# Exploring a minibinder's interface with a VRR-NUC protein

The target was a VRR-NUC domain-containing protein from Caudoviricetes.

Target sequence: MATVGRLTPGPRWILWSKKMTATNTKKTRRSEHVEQREFVSWFRKTFDGVRIFAIPNGEARSKSVGLRLAAEGVSKGVPDLFVPEWLWWCEMKQADGGTVSKEQKDWHEYLRWCGYNVSVCHGIEEAQEEARRLYAARHP

Starting binder: SEEEKRRIFAEFLAQVIEVLEENGELTPEEAEIFLKMLEMRRSGNPSPEEARRLTQAFEEAVAKQRASQ

The two are predicted to dock like this:
């Protein structure tokens, strides 16, 4: 309490404290999912005839596939989205500080070694910019 | 080891491609070409020409699928 009041007058330190606290809410996870859903919707409307898939997690046709992945942890780090027409894997991260895990780095290295395009996009706006860049590269 | 990790990743990716084909999200031709691209990388370093041929074949399969719709 005393530490937040060592500055000049008024409740500015209270506002600062609330601002810092609010940035660590669980809403960040829901925001990432919402941004991914909105990006996919925008993508399908923007690029007619170009497919985009969310990579299945736990919805594989066979439980043996899901069980094998869970047992070995292989699904951890797989990029969220795949665009086959552009050979493109897209990892969506939160706009406000998502970091790339070791598992994600391992997957990105493997996919790039295979010859795919791999992007890490922090928020929907970065993903939209990357998608436009890839489209332009294929339609000079 | 890195080789074991790559093998496991290739198996998982092959399973993803199979699921996409079974769901009708990739044609059998598209899925076959993706699987060949995976095998090409697993078995060694393909020539740049082989890599270009597989990429071109995939683009042709995609174009064929789009024309049929």
């Amino acid at each position: 309490m005393a530490t937040v009041g060592r500055l000049t007058p008024g409740p500015r330190w209270i506002l600062w404290s609330k601002k810092m606290t609010a940035t660590n809410t669980k809403k960040t996870r829901r925001s990432e999912h919402v941004e991914q859903r909105e990006f996919v919707s925008w993508f399908r409307k923007t690029f007619d005839g170009v497919r985009i898939f969310a990579i299945p997690n736990g919805e594989a046709r066979s439980k043996s596939v899901g069980l094998r992945l869970a047992a070995e942890g292989v699904s951890k780090g797989v990029p969220d989205l795949f665009v086959p027409e552009w050979l493109w894997w897209c990892e969506m991260k939160q706009a406000d500080g998502g970091t790339v895990s070791k598992e994600q780095k391992d997957w990105h290295e493997y996919l790039r070694w295979c010859g795919y395009n791999v992007s890490v996009c922090h928020g929907i706006e970065e993903a939209q910019e990357e998608a436009r860049r890839l489209y332009a590269a294929r339609h000079p | 080891s890195e080789e074991e990790k790559r093998r496991i990743f290739a198996e998982f990716l092959a399973q993803v491609i199979e699921v996409l084909e079974e769901n009708g999200e990739l044609t059998p031709e598209e899925a076959e070409i993706f699987l060949k691209m995976l095998e090409m990388r697993r078995s060694g370093n393909p020539s740049p020409e082989e890599a270009r041929r597989l990429t071109q074949a995939f683009e042709e399969a995609v174009a064929k699928q789009r024309a049929s719709q």

All structures and binding outcomes here were predicted by computer rather than measured.

## The loop and its flanking helices

The first design, L20V+L26V+F58K, was predicted to bind far more loosely than the starting binder. Binder Leu20 had rested against target Phe53, Leu26 against target Pro84, and Phe58 against target Pro84 and Leu87. The mutant could not be placed reliably. Shortening both leucines and swapping a ring for a charge probably stripped away hydrophobic packing.

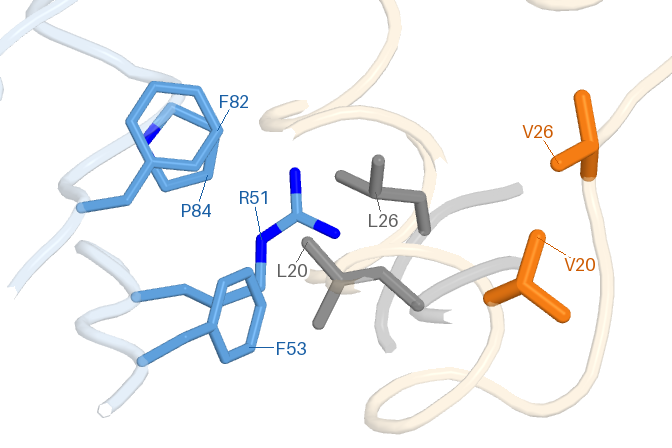
L26V and L20V overlaid on the earlier pose, with old side chains in gray, new ones in orange, and target Arg51, Phe53, Phe82 and Pro84 in blue. Dashes in these pictures mark polar contacts in a single prediction; the text follows the consensus of the predictions, so the two can differ.

With E25K+E30H, predicted binding fell steeply. Binder Glu30 had formed a salt bridge with target Arg51, while binder Glu25 made a backbone hydrogen bond to that arginine and touched target Phe53. No dependable pose remained, plausibly because the mutations removed negative charge and added a lysine near a positive side chain.

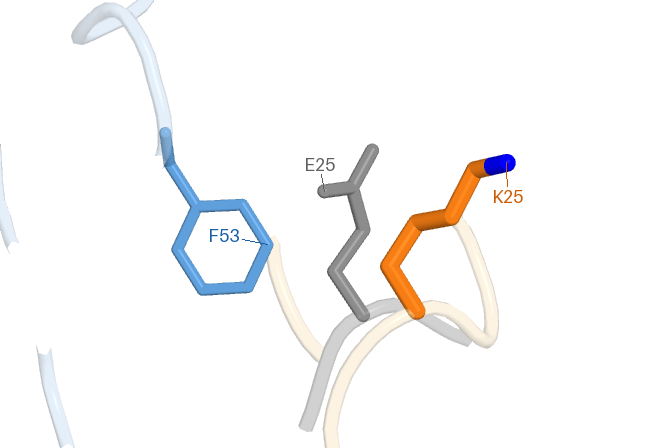
E25K overlaid on the earlier pose, beside target Phe53.

## Position 9 on the first helix

F9I was expected to grip more loosely than the starting binder, still the current lead. Isoleucine reached the same target residues as phenylalanine: Asp106, Trp107 and Tyr110. A small, branched side chain may cover that aromatic surface less well than a flat ring. Nearby, binder Arg6 lost contact with target Trp113.

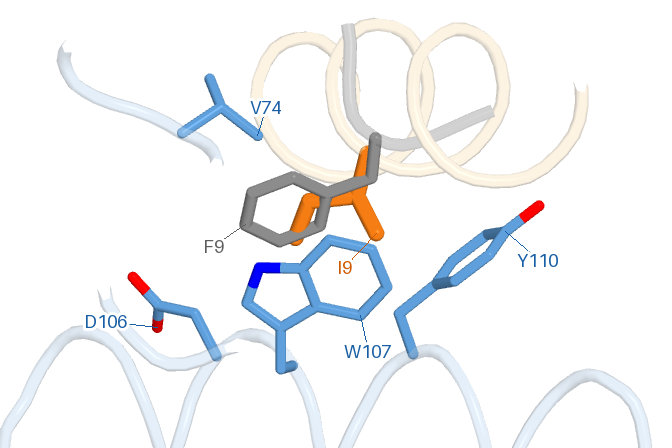
F9I with target Val74, Asp106, Trp107 and Tyr110.

F9Y bound more tightly in the prediction and became the current lead. Tyrosine kept the ring's contacts and added target Val74, while binder Gln15 picked up target Leu67. The hydroxyl showed no hydrogen bond to the target, so a subtly better fit is only a possible explanation.

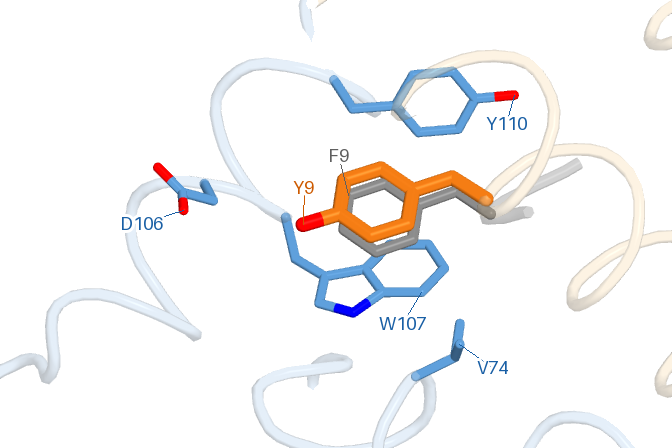
F9Y with target Val74, Asp106, Trp107 and Tyr110.

Y9F+F58W left predicted binding about level, and the current lead stayed. Binder Phe9 matched tyrosine's contacts here, including target Val74. At binder position 58, tryptophan kept target Pro84, left Leu87, reached Arg51 and Phe53, and hydrogen-bonded to Glu85. Those gains may have offset the loss of tyrosine, but F58W was not tested alone.

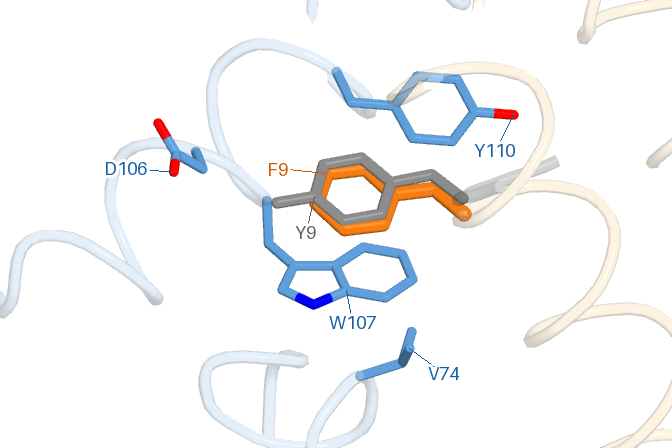
Y9F with target Val74, Asp106, Trp107 and Tyr110.

Y9L+E30M+N45L had a much looser modelled grip than the current lead, with no trustworthy pose. It removed both the binder's ring beside target Trp107 and its salt bridge to target Arg51, and either loss could have mattered. Binder Asn45 had only grazed target Trp113.

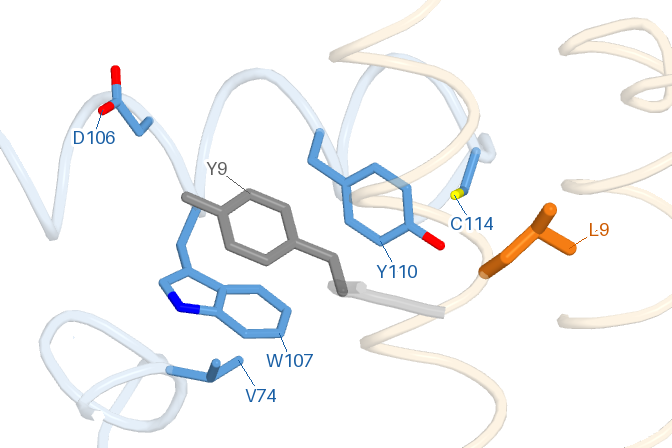
Y9L overlaid on the earlier pose, with target Val74, Asp106, Trp107, Tyr110 and Cys114.

## Along the first and second helices

K5Y+E18D+R41M was predicted to bind more tightly, and all three mutations joined F9Y in the current lead. Binder Arg41 had hydrogen-bonded to the backbone of target Trp113 and Cys114. Methionine instead lay against target Cys114, Gly115 and Tyr116, a surface that may suit a flexible, nonpolar chain. Binder position 5 gave up its salt bridge to target Asp106, and position 18 had no lasting contact before or after. Met41 is a tempting explanation, but its effect was not isolated.

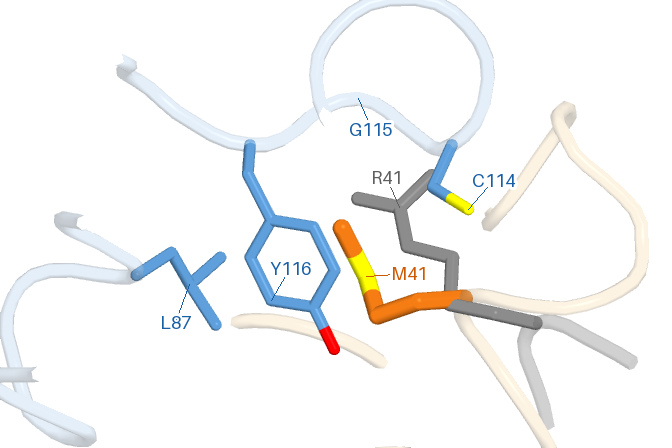
R41M with the old binder overlaid on the new pose, near target Leu87, Cys114, Gly115 and Tyr116.

Computed binding went down with E2I+I8E+Y9F. Binder Ile2 found target Asp106, but Glu8 lost isoleucine's light touch on target Val74, an unlikely partner for a charge. The pose shifted: binder Phe9 now met target Val78, Pro79 and Trp107, and binder Phe12 left target Val74 and Ser75.

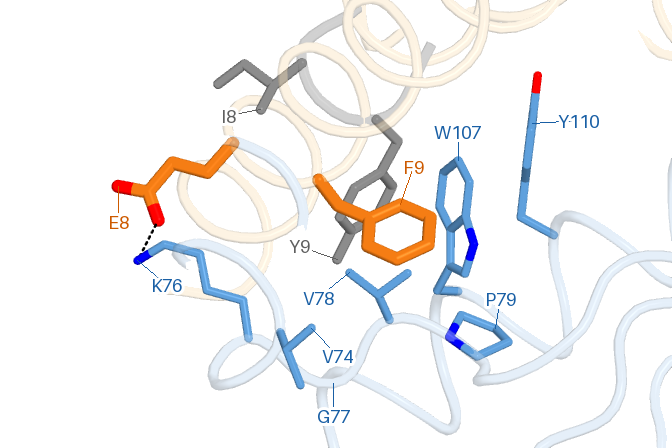
Y9F and I8E with target Val74, Val78, Pro79, Trp107 and Tyr110.

Q15K loosened the predicted grip greatly. Binder Gln15 had brushed target Arg68 and Leu69, and lysine settled against the leucine. Although some contacts formed elsewhere, binder Tyr9 lost target Val74 and binder Val16 lost target Ile55. A positive charge near target Arg68 may have disturbed the helix's seating.

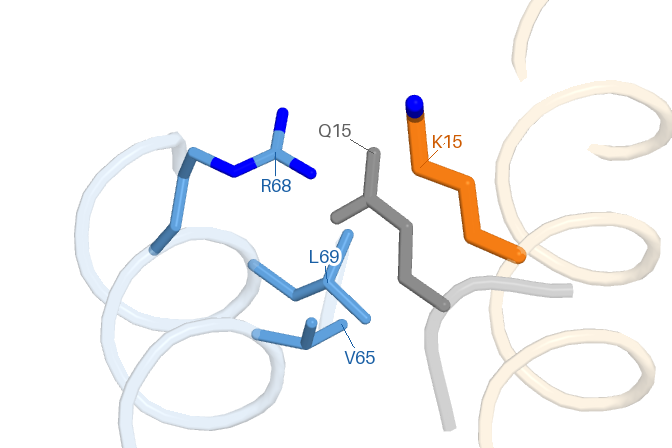
Q15K with target Val65, Arg68 and Leu69.

F12L was modelled as binding far more loosely, and no reliable pose emerged. Binder Phe12 had spanned target Leu69, Val74, Ser75, Val78 and Trp107. Because leucine is also hydrophobic, this lone mutation suggests that the site needs the ring's size and shape.

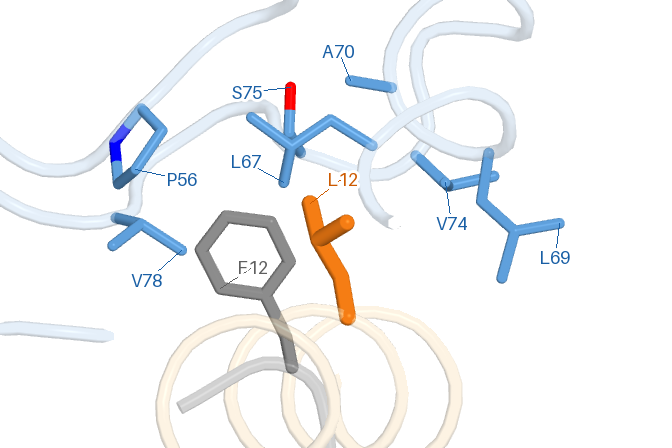
F12L with target Pro56, Leu67, Leu69, Ala70, Val74, Ser75 and Val78.

Y9F alone sent predicted binding sharply down. Binder Tyr9 had contacted target Val74, Asp106, Trp107 and Tyr110, and without its hydroxyl the binder's placement became uncertain. Phenylalanine had supported a pose in other designs, so its cost apparently depended on the surrounding sequence. The contacts do not explain so large a drop.

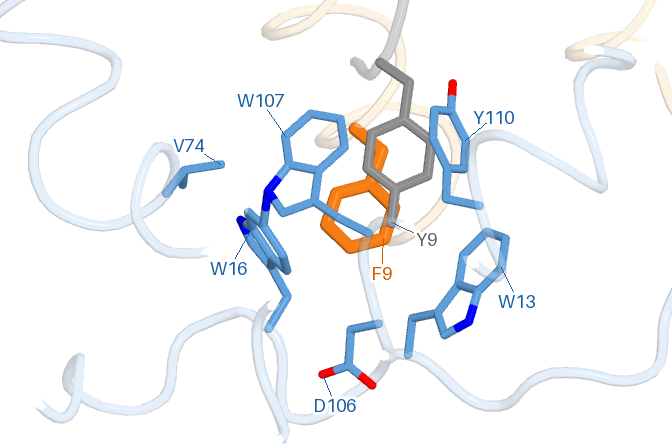
Y9F with target Trp13, Trp16, Val74, Asp106, Trp107 and Tyr110.

## The central patch and the rim

F34L+V62T tightened the expected grip, and both mutations entered the current lead. Binder Phe34 had touched target Phe82 and Pro84, whereas leucine kept only the proline. Binder Thr62 sat against target Arg51, as valine had. Threonine is similar in shape but more polar, which might suit that charged neighbor, though the contacts reveal no clear cause.

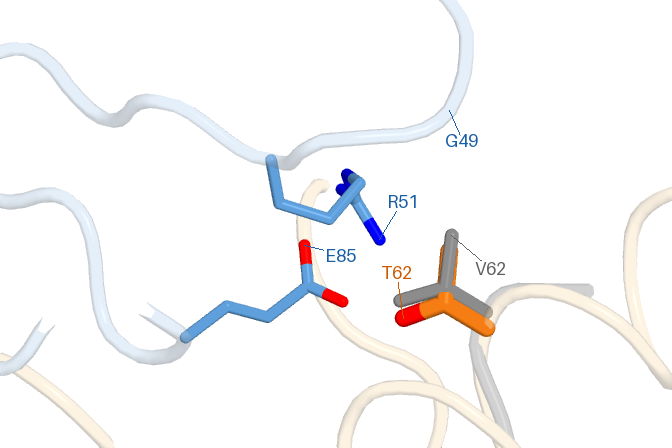
V62T with target Gly49, Arg51 and Glu85.

E2I+L13M+L20W was predicted to bind much more loosely. Binder Ile2 gained target Lys102 and Asp106, and binder Trp20 reached beyond target Phe53 to Ile55, Phe82 and Trp89. However, binder position 13 lost target Trp107, and the whole pose changed. The bulky tryptophan may have made its new contacts at the expense of the overall fit.

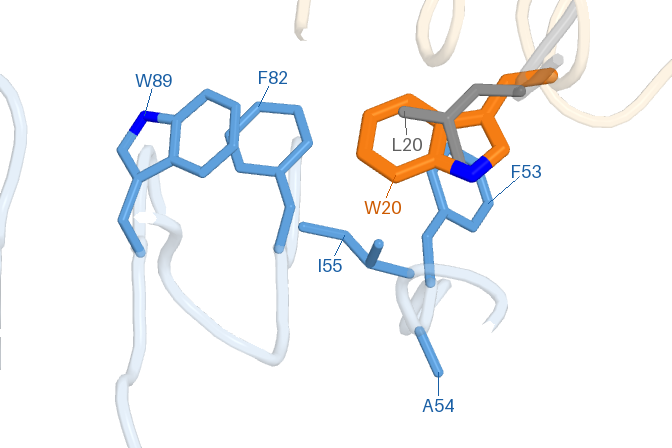
L20W with the old binder overlaid on the new pose, near target Phe53, Ala54, Ile55, Phe82 and Trp89.

With S43W, computed binding dropped a long way. Binder Ser43 had just skimmed target Trp113, and tryptophan found no stable partner on the target. That small change in contacts leaves the result unexplained.

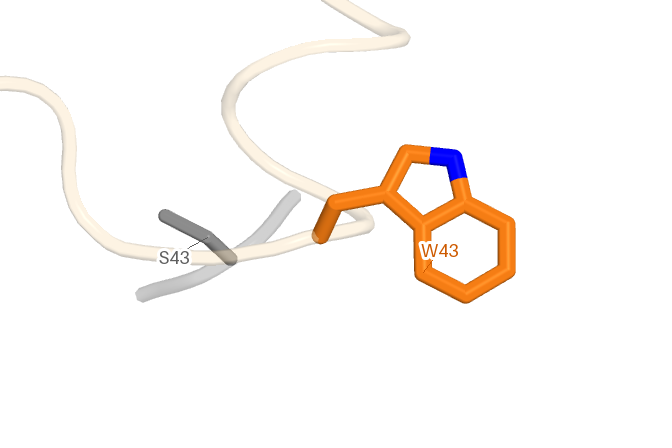
S43W with the old binder overlaid on the new pose and no target residue close enough to draw.

L26Y+L38F+R66F was expected to grip far more loosely than the current lead. Binder Leu26 had leaned on target Phe53, Leu38 had lightly touched target Tyr116, and Arg66 had formed a salt bridge with target Asp48 while contacting Gly49. The mutant had no convincing pose, perhaps through crowding by the new rings or loss of the charge pair.

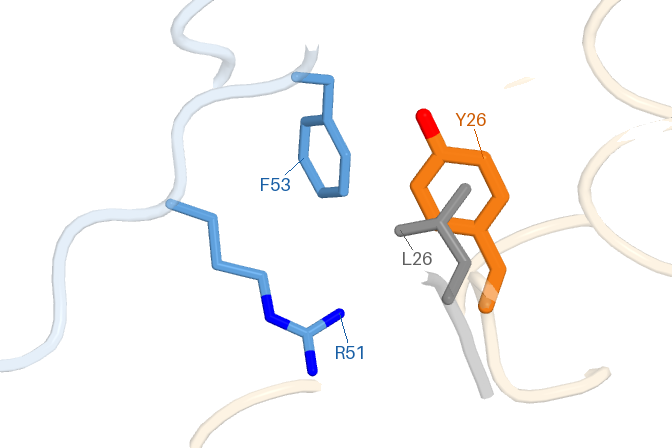
L26Y with target Arg51 and Phe53.

R6W+L34I+T62W bound far more loosely in the prediction and could not be positioned with confidence. Binder Arg6 had lain along target Tyr110 and Trp113, Leu34 against target Pro84, and Thr62 against target Arg51. The tryptophans may have been too large, though isoleucine's different branching could also have contributed.

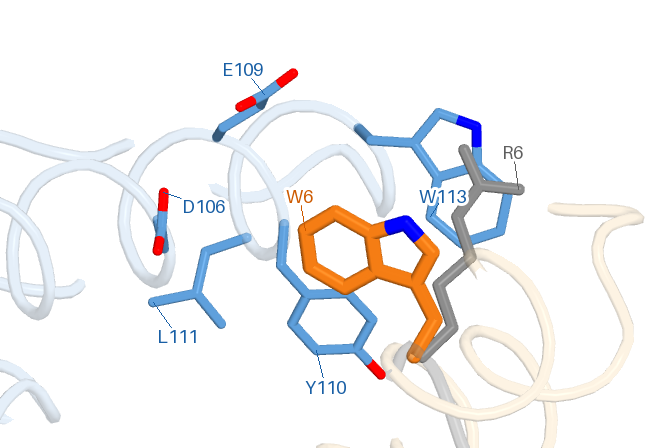
R6W overlaid on the earlier pose, with target Asp106, Glu109, Tyr110, Leu111 and Trp113.

## The whole interface

The best design carried K5Y+F9Y+E18D+F34L+R41M+V62T. It was predicted to bind far better than the starting binder, with a confidently modelled interface.

Final binder: SEEEYRRIYAEFLAQVIDVLEENGELTPEEAEILLKMLEMMRSGNPSPEEARRLTQAFEEATAKQRASQ

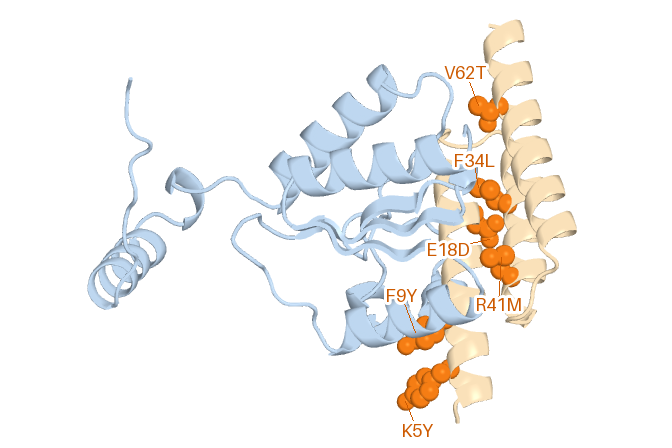
The final complex, with the target in pale blue, the binder in pale orange, and side chains that differ from the start as orange spheres.

The predictions favor aromatic anchors on the binder's first helix: tyrosine at position 9 against target Val74, Trp107 and Tyr110, and phenylalanine at 12 against target Val74, Ser75, Val78 and Trp107. Single mutations support both choices.

Other preferences are less certain because they rest on contacts and combined mutations. Moderately sized hydrophobic residues at binder positions 13, 16, 20, 26 and 34 covered target Trp89, Ile55, Phe53 and Pro84. Binder Phe58 added a ring to that patch, and binder Met41 lay against target Cys114 through Tyr116. The favored design also paired opposite charges, binder Glu30 with target Arg51 and binder Arg66 with target Asp48.

The predictions argue against shrinking the aromatic anchors, or placing lysine at binder position 15 or tryptophan at 43. More tentatively, they discourage breaking those salt bridges or adding bulky rings at binder positions 6, 20, 26, 38 and 62.